# A minibinder for a strand edge and helical surface of a Nocardiaceae dehydratase

The site on this Nocardiaceae dehydratase posed two chemical problems at once. An exposed strand edge, carrying acidic side chains, offered backbone groups in need of hydrogen-bond partners, while the helices beside it presented aromatic and aliphatic groups to be covered. The starting design, an 87-residue minibinder, met the edge with its first strand and the helical surface with its second helix.

Target sequence: MTDTAPTPDLAEFPLRRRGAYFEKFETGKVFPHHWGRSITTADNVLFSTALAHWSPLYLNAEYARAHGHKDSQLNPFLVLCTVVGLSVEDLSESAGPFLGIEECVFERPVYPGDTVRTESVVLDSRPSASRPGYGIVTWRTTAFDQNDEVILRFVRKNLLAGQKLL

Starting binder sequence: KRISFSIDVDSDGKMTKEEYIKKLIREAIRQRREIRRIAEENDLDDEEVQMLFDFAKFALLMQLMQVLSSEEEEVPDFSVDIEAVED

Predicted starting complex, target first:
């Protein structure tokens, strides 16, 4: 005996956009991004290899130790991408293009096994002059290691839809 | 001294994908000269210089992926900057 229920038409299931509209980002609002993530040697090797970043600091622990590091250093751009990824649910999952990262400074080296957490603060939010119904939001994001030491800071901008467009 | 990295997308500047690709090539050349200047002016060691080249490759790859993933005929302009920042 077979159950032959009709196949639902996927076009009838609209994709629901999760996210924050630009109007929700008031200057000074703080987002302590909830998740953290430990970054591993496996992450480091995969990322560095994919980008053809062949520095022995990332890939050779003997070399890194000879140069004052306790272990191979995590690729700073892997750390950056990880930090951006930890912020996405709170800041930029709504539609709208990335507009830039500014003032990106790597404050301290990060090593395999370190755990990263992040927080962001709204620096500015304003309607876009060139894209009606959209706004431009500017955040400062700061990343910390497990000892609450700052490892990375940057300013990020995105174009975000306003509430009326969604 | 600290080194600051920036990538900026000009949402009002538009160019064709062909113009964008040509700009990426010119930017790769310009960034090599700029990295040499910054390294000399700030007495950077080889590891610091390697990080600047790693940034340049990362930034250009990100911009290339952006143009390759776009379905539009025109894409926004961009800039990539490296500067020494007093701390």
């Amino acid at each position: 005996m077979t159950d032959t229920a009709p196949t639902p038409d996927l076009a009838e299931f609209p994709l629901r956009r999760r996210g924050a509209y630009f109007e929700k980002f008031e200057t000074g609002k703080v987002f302590p991004h909830h998740w953290g993530r430990s970054i591993t040697t496996a992450d480091n090797v995969l990322f560095s290899t994919a980008l053809a970043h062949w520095s022995p600091l990332y890939l050779n622990a003997e070399y890194a130790r000879a140069h004052g590091h306790k272990d191979s250093q995590l690729n700073p751009f892997l750390v950056l991408c990880t930090v951006v990824g930890l912020s996405v649910e709170d800041l930029s999952e709504s539609a709208g293009p990335f507009l830039g990262i500014e003032e990106c400074v790597f404050e301290r080296p990060v090593y395999p096994g370190d755990t990263v957490r992040t927080e962001s603060v709204v620096l500015d939010s304003r309607p876009s002059a060139s894209r009606p119904g959209y706004g431009i939001v500017t955040w400062r994001t700061t990343a910390f290691d497990q000892n609450d030491e700052v490892i990375l800071r940057f300013v990020r901008k995105n174009l975000l839809a306003g509430q009326k467009l969604l | 001294k600290r080194i600051s990295f920036s990538i900026d997308v000009d949402s009002d500047g538009k160019m064709t994908k062909e113009e964008y690709i040509k700009k990426l090539i010119r930017e790769a050349i310009r960034q090599r000269r700029e990295i040499r200047r910054i390294a000399e002016e700030n007495d950077l060691d080889d590891e610091e210089v390697q990080m600047l080249f790693d940034f340049a490759k990362f930034a250009l790859l990100m911009q290339l992926m952006q143009v390759l993933s776009s379905e539009e005929e025109e894409v926004p302009d961009f800039s990539v900057d490296i500067e020494a920042v007093e701390d």

All structures were modelled, and every effect on binding was judged from a computed assessment of the interface rather than measured. Each trial applied one or more mutations to the running best and was compared with it.

## Where the binder's helix and strand converge

The first trial, Met51Leu, changed a methionine of the binder's second helix that lay against target Pro76, Phe77 and Phe106. Computed binding went up, and the variant became the running best. Leucine kept the same partners, so the gain may have come from filling this nonpolar space with a branched, less flexible side chain.

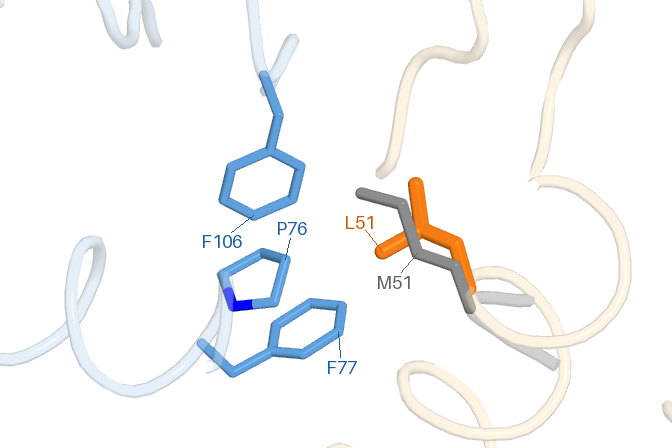
Met51Leu, with the old side chain in gray, the new one in orange, and target Pro76, Phe77 and Phe106 in blue. Dashes in these pictures mark polar contacts in a single prediction; some don't hold up in repeat predictions, and the text doesn't count them.

On the binder's strand, Phe5Leu replaced a residue that contacted target Cys104 and Phe106 and shared a backbone hydrogen bond with Cys104. Computed binding was essentially unchanged, and the mutation was not kept. Leucine touched target Phe77 and Phe106 and paired with the backbone of Glu103 and Cys104, suggesting that an aromatic ring was dispensable here.

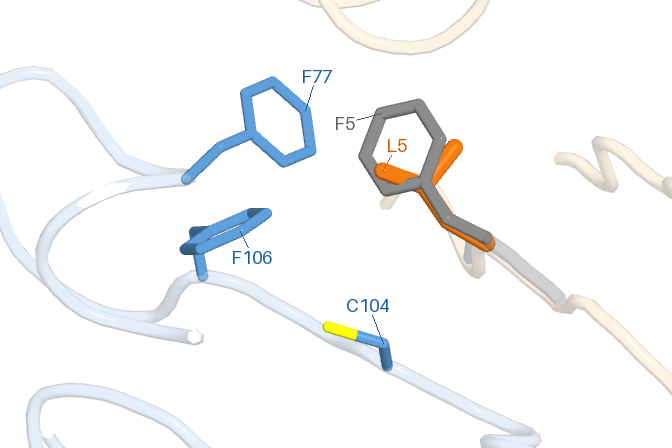
Phe5Leu beside target Phe77, Cys104 and Phe106.

Leu51Gln put an amide where the binder's leucine had met target Pro76, Phe77 and Phe106. The variant was expected to be a much weaker binder. Glutamine only grazed Pro76 and Phe77, while binder Asp12 lost its hydrogen bond to target Ser130 and binder Phe58 its contact with target Leu80. The nonpolar surroundings probably offered the amide little in exchange for shedding water.

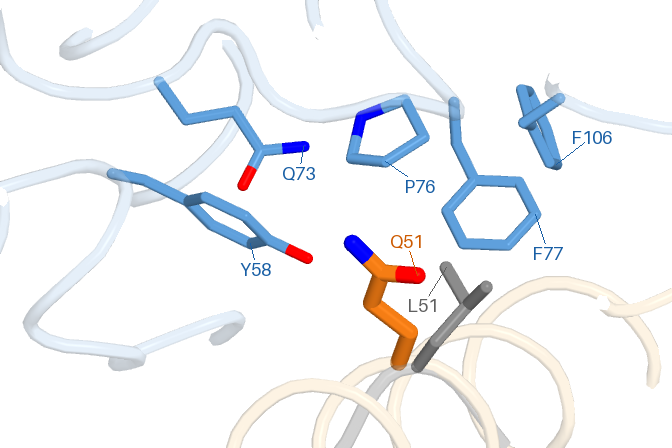
Leu51Gln among target Tyr58, Gln73, Pro76, Phe77 and Phe106.

Leu51Glu exchanged the same leucine, with the same nonpolar neighbors, for an acid. Computed binding fell sharply. The binder could not be placed reliably, so there were no contacts to interpret, although the cost of burying a charge would fit the glutamine result. Leucine stayed.

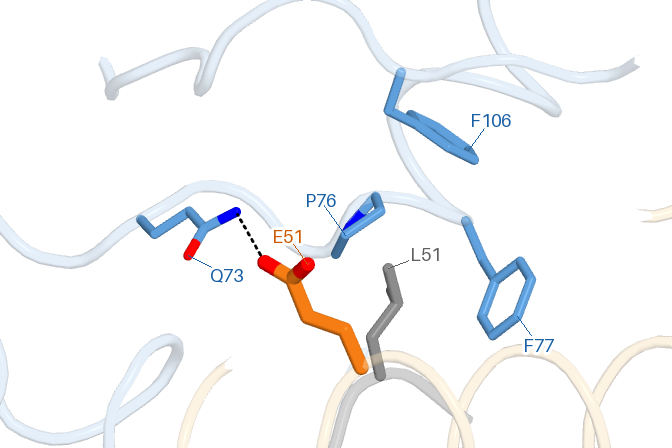
Leu51Glu with target Gln73, Pro76, Phe77 and Phe106.

## The strand edge and the helices behind it

Val9Phe altered a binder residue that met target Leu99 through both its side chain and a backbone hydrogen bond. This design was expected to be a stronger binder and was carried forward. The backbone bond survived, and both the new ring and binder Met62 now rested against target Phe98. Covering that aromatic group apparently outweighed the loss of contacts between binder Phe5 and target Cys104 and between binder Leu51 and target Phe106, and of a hydrogen bond from binder Glu47 to target His69.

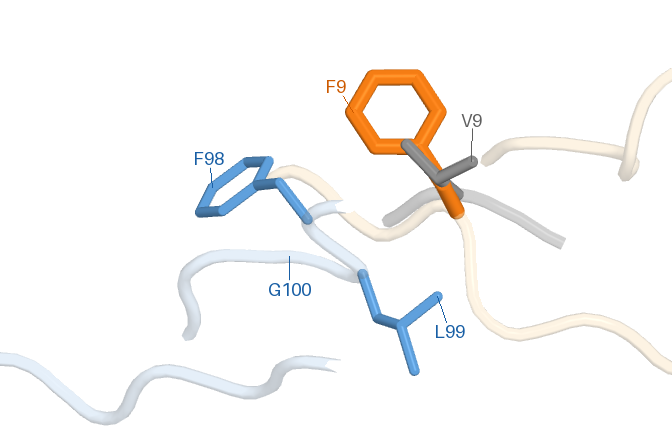
Val9Phe alongside target Phe98, Leu99 and Gly100.

Ile7Leu changed a binder residue whose backbone paired with target Ile101. Computed binding held steady, and isoleucine was retained. The pairing persisted, though binder Met62 parted from target Phe98. A position acting through its main chain plausibly had little preference between these isomers.

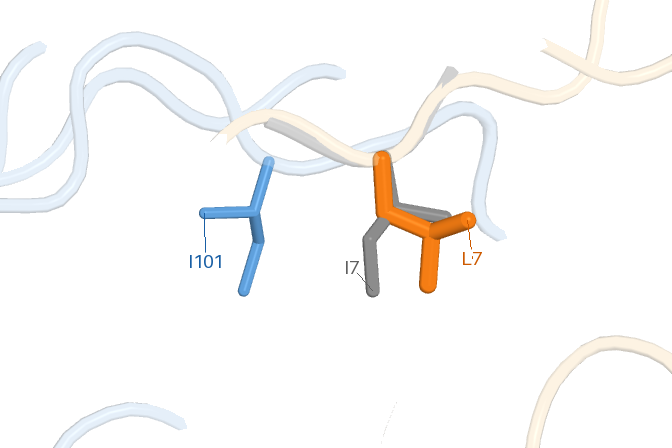
Ile7Leu next to target Ile101.

Glu18Lys reversed a charge on the binder's first helix, where glutamate had made no lasting contact with the target. There was no appreciable change in computed binding, and the running best stood. Lysine found no partner either, which probably explained the indifference.

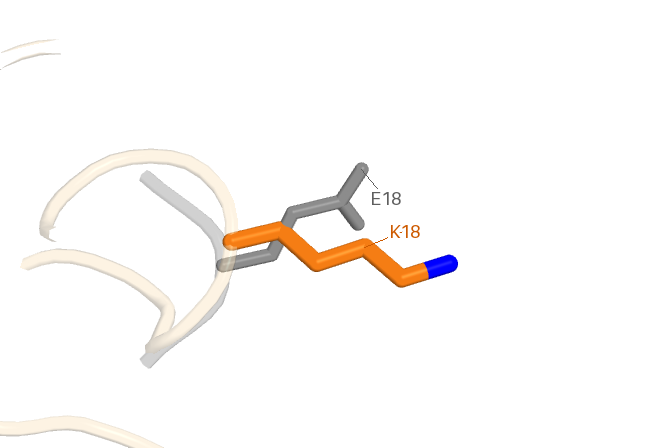
Glu18Lys, with no target residue near enough to be drawn.

Arg2Tyr + Ser6Asp + Glu47Phe spanned strand and helix. Binder Arg2 had touched target Val105 and formed a salt bridge with Glu107; binder Ser6 had lain against target Glu102 and hydrogen-bonded to the Glu103 backbone; binder Glu47 had contacted target Leu57. Computed binding went down, and the set was dropped. Tyrosine kept Val105 but lost the salt bridge, aspartate kept serine's contacts, and phenylalanine added target Tyr63 and His67. The missing ion pair or the new acid beside target glutamates could have been responsible, but neither was tested alone.

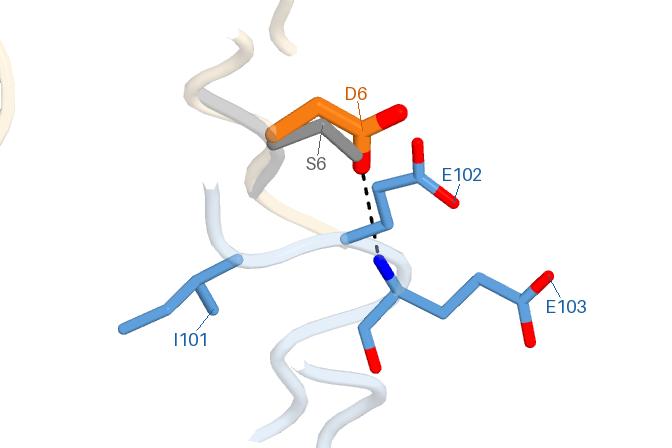
Ser6Asp with target Ile101, Glu102 and Glu103.

In Ser4Phe + Glu47Ala + Gln50Lys, the binder's serine had only brushed target Glu103, Cys104 and Val105, its glutamate had rested on target Leu57, and its glutamine had skimmed target Ser55. A far weaker binder was expected. No dependable arrangement of the complex emerged, so contacts could not show which mutation did the harm, and none was adopted.

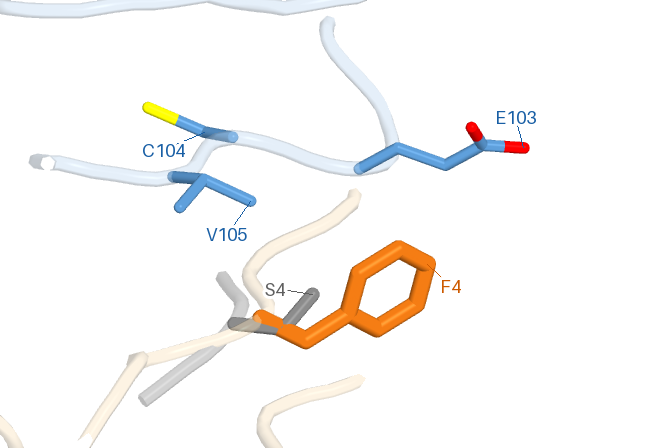
Ser4Phe near target Glu103, Cys104 and Val105.

Leu24Ile affected another residue of the binder's first helix with no persistent target contact. Computed binding stayed about level, and leucine remained. Isoleucine also lay outside the interface, and the fold presumably accommodated either shape.

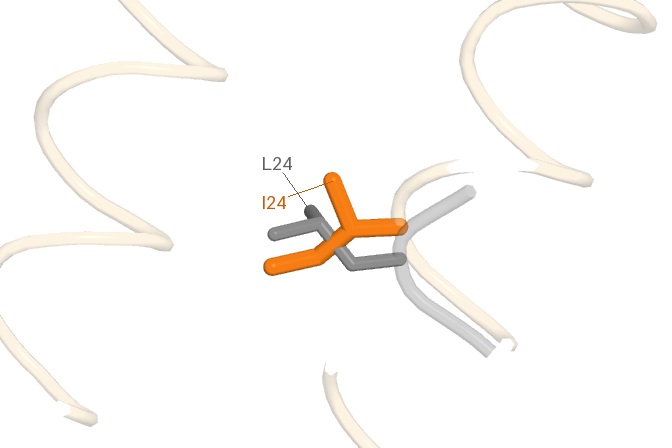
Leu24Ile, with no target residue close enough to appear.

## The face around target Phe77 and the adjoining strand

Ser6Ala + Phe9Tyr + Phe58Val came next. Binder Ser6 had engaged target Glu102 and Glu103, binder Phe9 had met target Phe98 and Leu99, and binder Phe58 had nestled among the target's Leu51, Phe77, Leu80 and Cys81. Computed binding dropped steeply, and the running best was kept. The modelled placement was too uncertain to interpret. Valine may have left the nonpolar patch underfilled, but the hydroxyl removed at position 6 or added at position 9 could also have contributed.

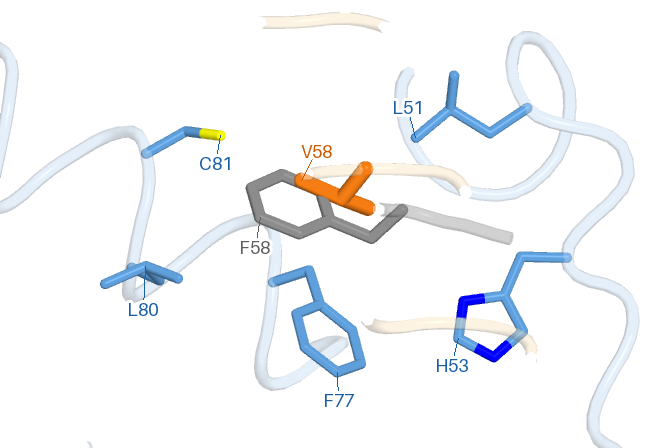
Phe58Val among target Leu51, His53, Phe77, Leu80 and Cys81.

Phe5Met + Asp54Ser + Lys57Arg included polar residues of the second helix. Binder Phe5 had paired with the target strand and touched Phe106; binder Asp54 had contacted target His53, Tyr58 and Phe77, hydrogen-bonding to the histidine and tyrosine; binder Lys57 had lain on target His53 and bonded to the Ala52 backbone. The combination was expected to be a much weaker binder and was discarded.

Methionine preserved its predecessor's contacts. Serine bonded to target His53 and touched Phe77 but lost Tyr58, while arginine left His53 and bonded to the backbone of target Leu51 and Ala52. Binder Phe58 also lost target Leu51. New contacts from binder Glu47, Gln50 and Leu51 evidently did not compensate. A looser fit around target His53 and Tyr58 was a plausible cause, though no single mutation could be blamed.

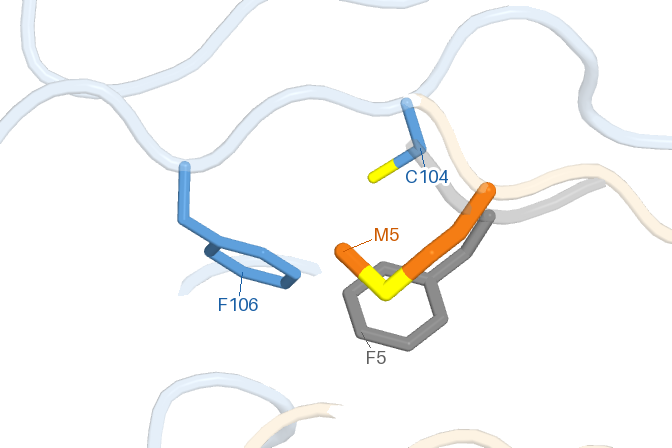
Phe5Met beside target Cys104 and Phe106.

Asp8Tyr + Phe9Ile + Phe55Ala replaced a binder acid lying against target Glu102 and the rings that met target Phe98 and Phe77, respectively. Computed binding decreased, so none was carried forward. Each new residue kept that partner, isoleucine added side-chain contact with target Leu99, and binder Phe5 and Ser11 gained contacts, but binder Met62 lost target Phe98. The smaller side chains may have covered the target's rings less fully, although the effects were not separated.

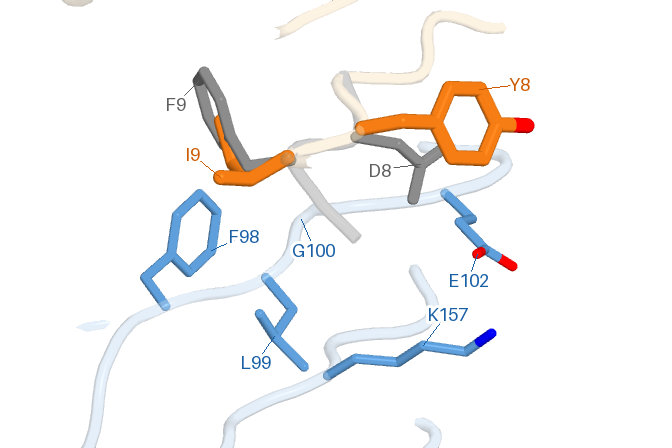
Phe9Ile and Asp8Tyr with target Phe98, Leu99, Gly100, Glu102 and Lys157.

Ser6Lys introduced a positive charge where the binder's serine had touched target Glu102 and bonded to the Glu103 backbone. The variant was expected to be neither a stronger nor a weaker binder and was set aside. Lysine stayed against Glu102 without forming a salt bridge, and the hydrogen bond disappeared. Binder Phe5 regained target Cys104 and binder Asp8 no longer held its charge close to target Glu102, so small gains and losses may have cancelled.

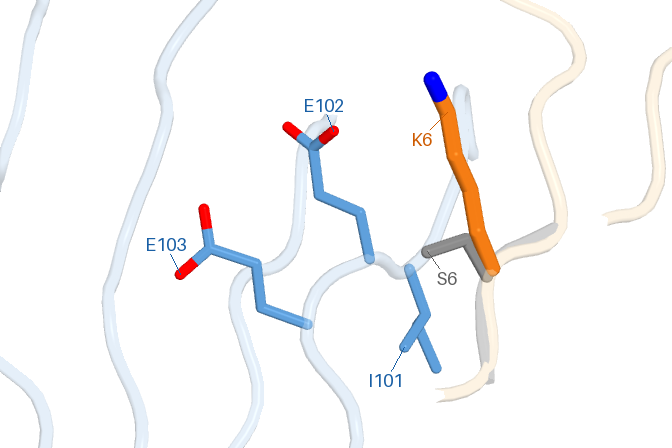
Ser6Lys alongside target Ile101, Glu102 and Glu103.

Phe55Val changed only the binder's helical phenylalanine at position 55, which had leaned on target Phe77. Computed binding went down by a wide margin, and phenylalanine stayed. Valine still touched Phe77, and binder Phe5 even gained target Phe77 and Cys104, so the contacts did not explain the loss. The ring's bulk may have supported the interface or the binder's own core. The still smaller alanine had accompanied a milder decline, but other mutations confounded that comparison.

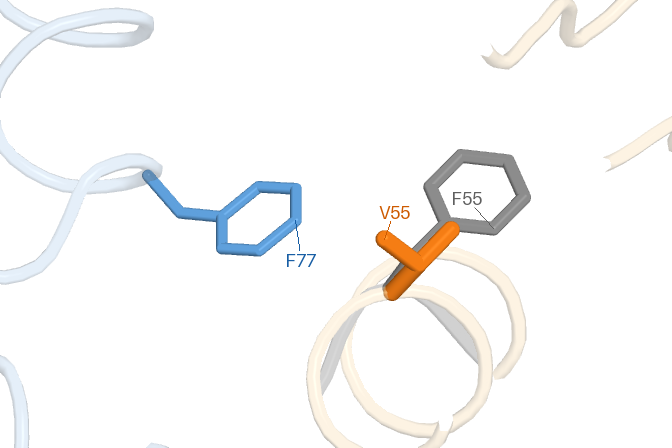
Phe55Val next to target Phe77.

## The acidic strand edge and the loop around target His53

Ser6Arg again replaced the binder serine that engaged target Glu102 and the Glu103 backbone. Computed binding scarcely moved, and serine was kept. Like lysine, arginine touched Glu102 with no salt bridge and gave up the hydrogen bond, suggesting that positive charge brought little net benefit at this position.

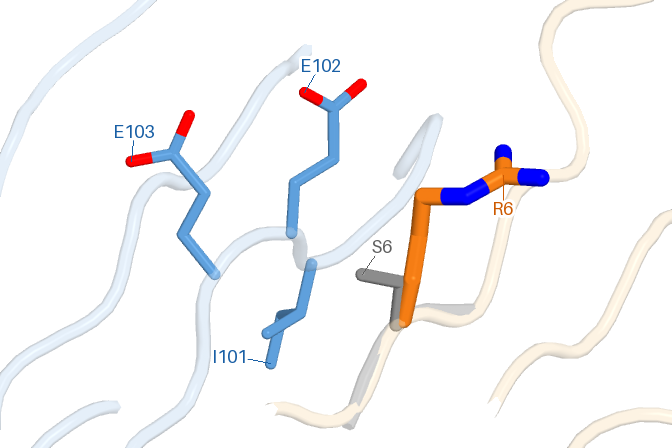
Ser6Arg with target Ile101, Glu102 and Glu103.

Ser4Val + Phe5Leu + Asp8Arg lay wholly on the binder's strand. The serine had lightly touched target Glu103 through Val105, the phenylalanine had met target Phe106 and paired with Glu103 and Cys104, and the aspartate had sat beside the like charge of target Glu102. Computed binding rose, making this the running best.

Valine settled against target Glu103 and Val105, leucine traded Phe106 for Phe77 while keeping the backbone pairing, and arginine formed a salt bridge with Glu102. Binder Glu47 recovered its hydrogen bond to target His69, and binder Leu51 its contact with target Phe106. Turning repulsion into attraction and filling out the strand contact were both plausible reasons. Phe5Leu alone had been neutral in an earlier background, but the credit could not be apportioned.

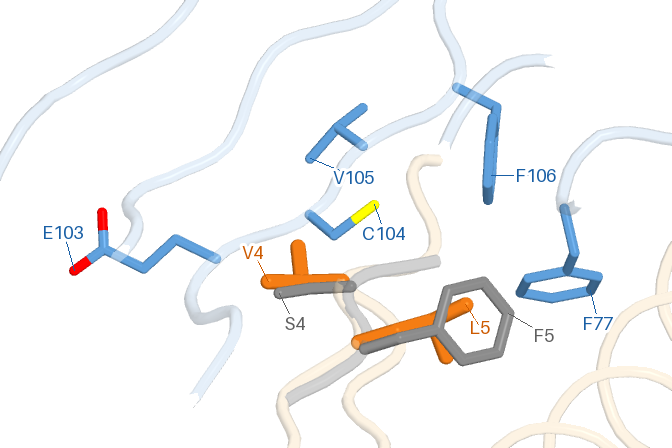
Phe5Leu and Ser4Val with target Phe77, Glu103, Cys104, Val105 and Phe106.

Asp54Tyr enlarged the binder residue that hydrogen-bonded to target His53 and Tyr58 and touched Phe77. The result was expected to be a weaker binder, and aspartate was retained. Tyrosine still contacted those residues and bonded to the backbone of target Trp54 and Ser55, but the original hydrogen bonds were gone. Although binder Gln50 gained a bond to target Ser55, binder Leu5, Lys57 and Phe58 lost contact with target Phe77, His53 and Leu51, respectively. As the serine variant had also hinted, aspartate's particular fit with target Tyr58 probably mattered.

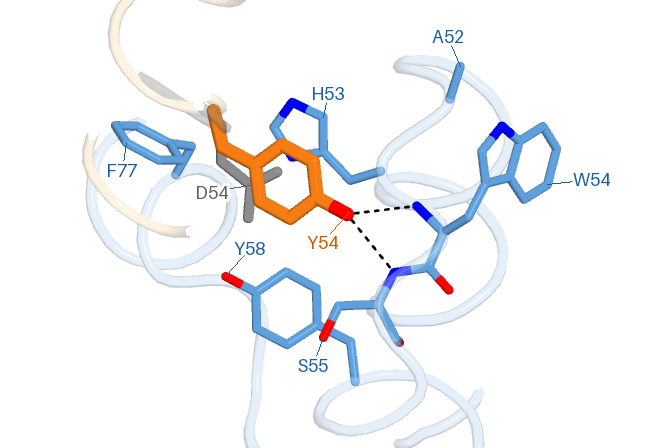
Asp54Tyr among target Ala52, His53, Trp54, Ser55, Tyr58 and Phe77.

## The interface as a whole

The best design overall carried Ser4Val + Phe5Leu + Asp8Arg + Val9Phe + Met51Leu and was expected to be a much stronger binder than the starting design.

Final binder sequence: KRIVLSIRFDSDGKMTKEEYIKKLIREAIRQRREIRRIAEENDLDDEEVQLLFDFAKFALLMQLMQVLSSEEEEVPDFSVDIEAVED

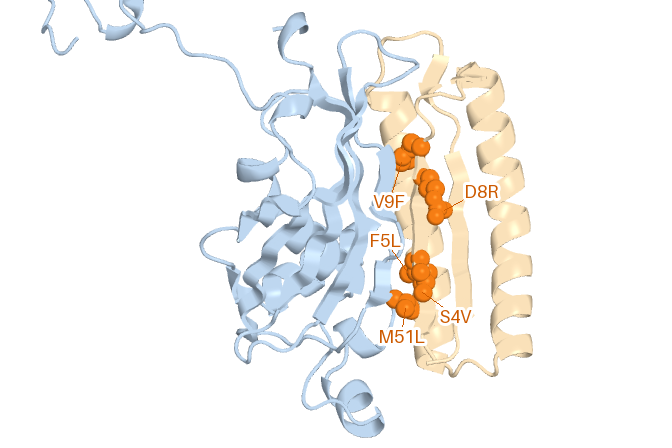
The final complex, with the target in pale blue, the binder in pale orange, and side chains that differ from the start as orange spheres.

Along the strand, the predictions favored backbone pairing through binder positions 5, 7 and 9, with phenylalanine at 9 to cover target Phe98 and either leucine or phenylalanine at 5. Valine at 4 and an arginine at 8 facing target Glu102 were favored as part of a combination. Basic residues at binder position 6, and the substitutions tried at 7, 18 and 24, offered no predicted advantage.

On the binder's second helix, the predictions favored leucine at 51 against target Pro76, Phe77 and Phe106, aspartate at 54 for hydrogen bonds to target His53 and Tyr58, and phenylalanine at 55 against target Phe77. Keeping binder Phe58 in its nonpolar patch and binder Arg2 in its salt bridge also appeared prudent, on evidence from combined mutations only. The changes that the predictions most clearly disfavored were an amide or acid at binder position 51, a bulky ring at 54 and a small side chain at 55.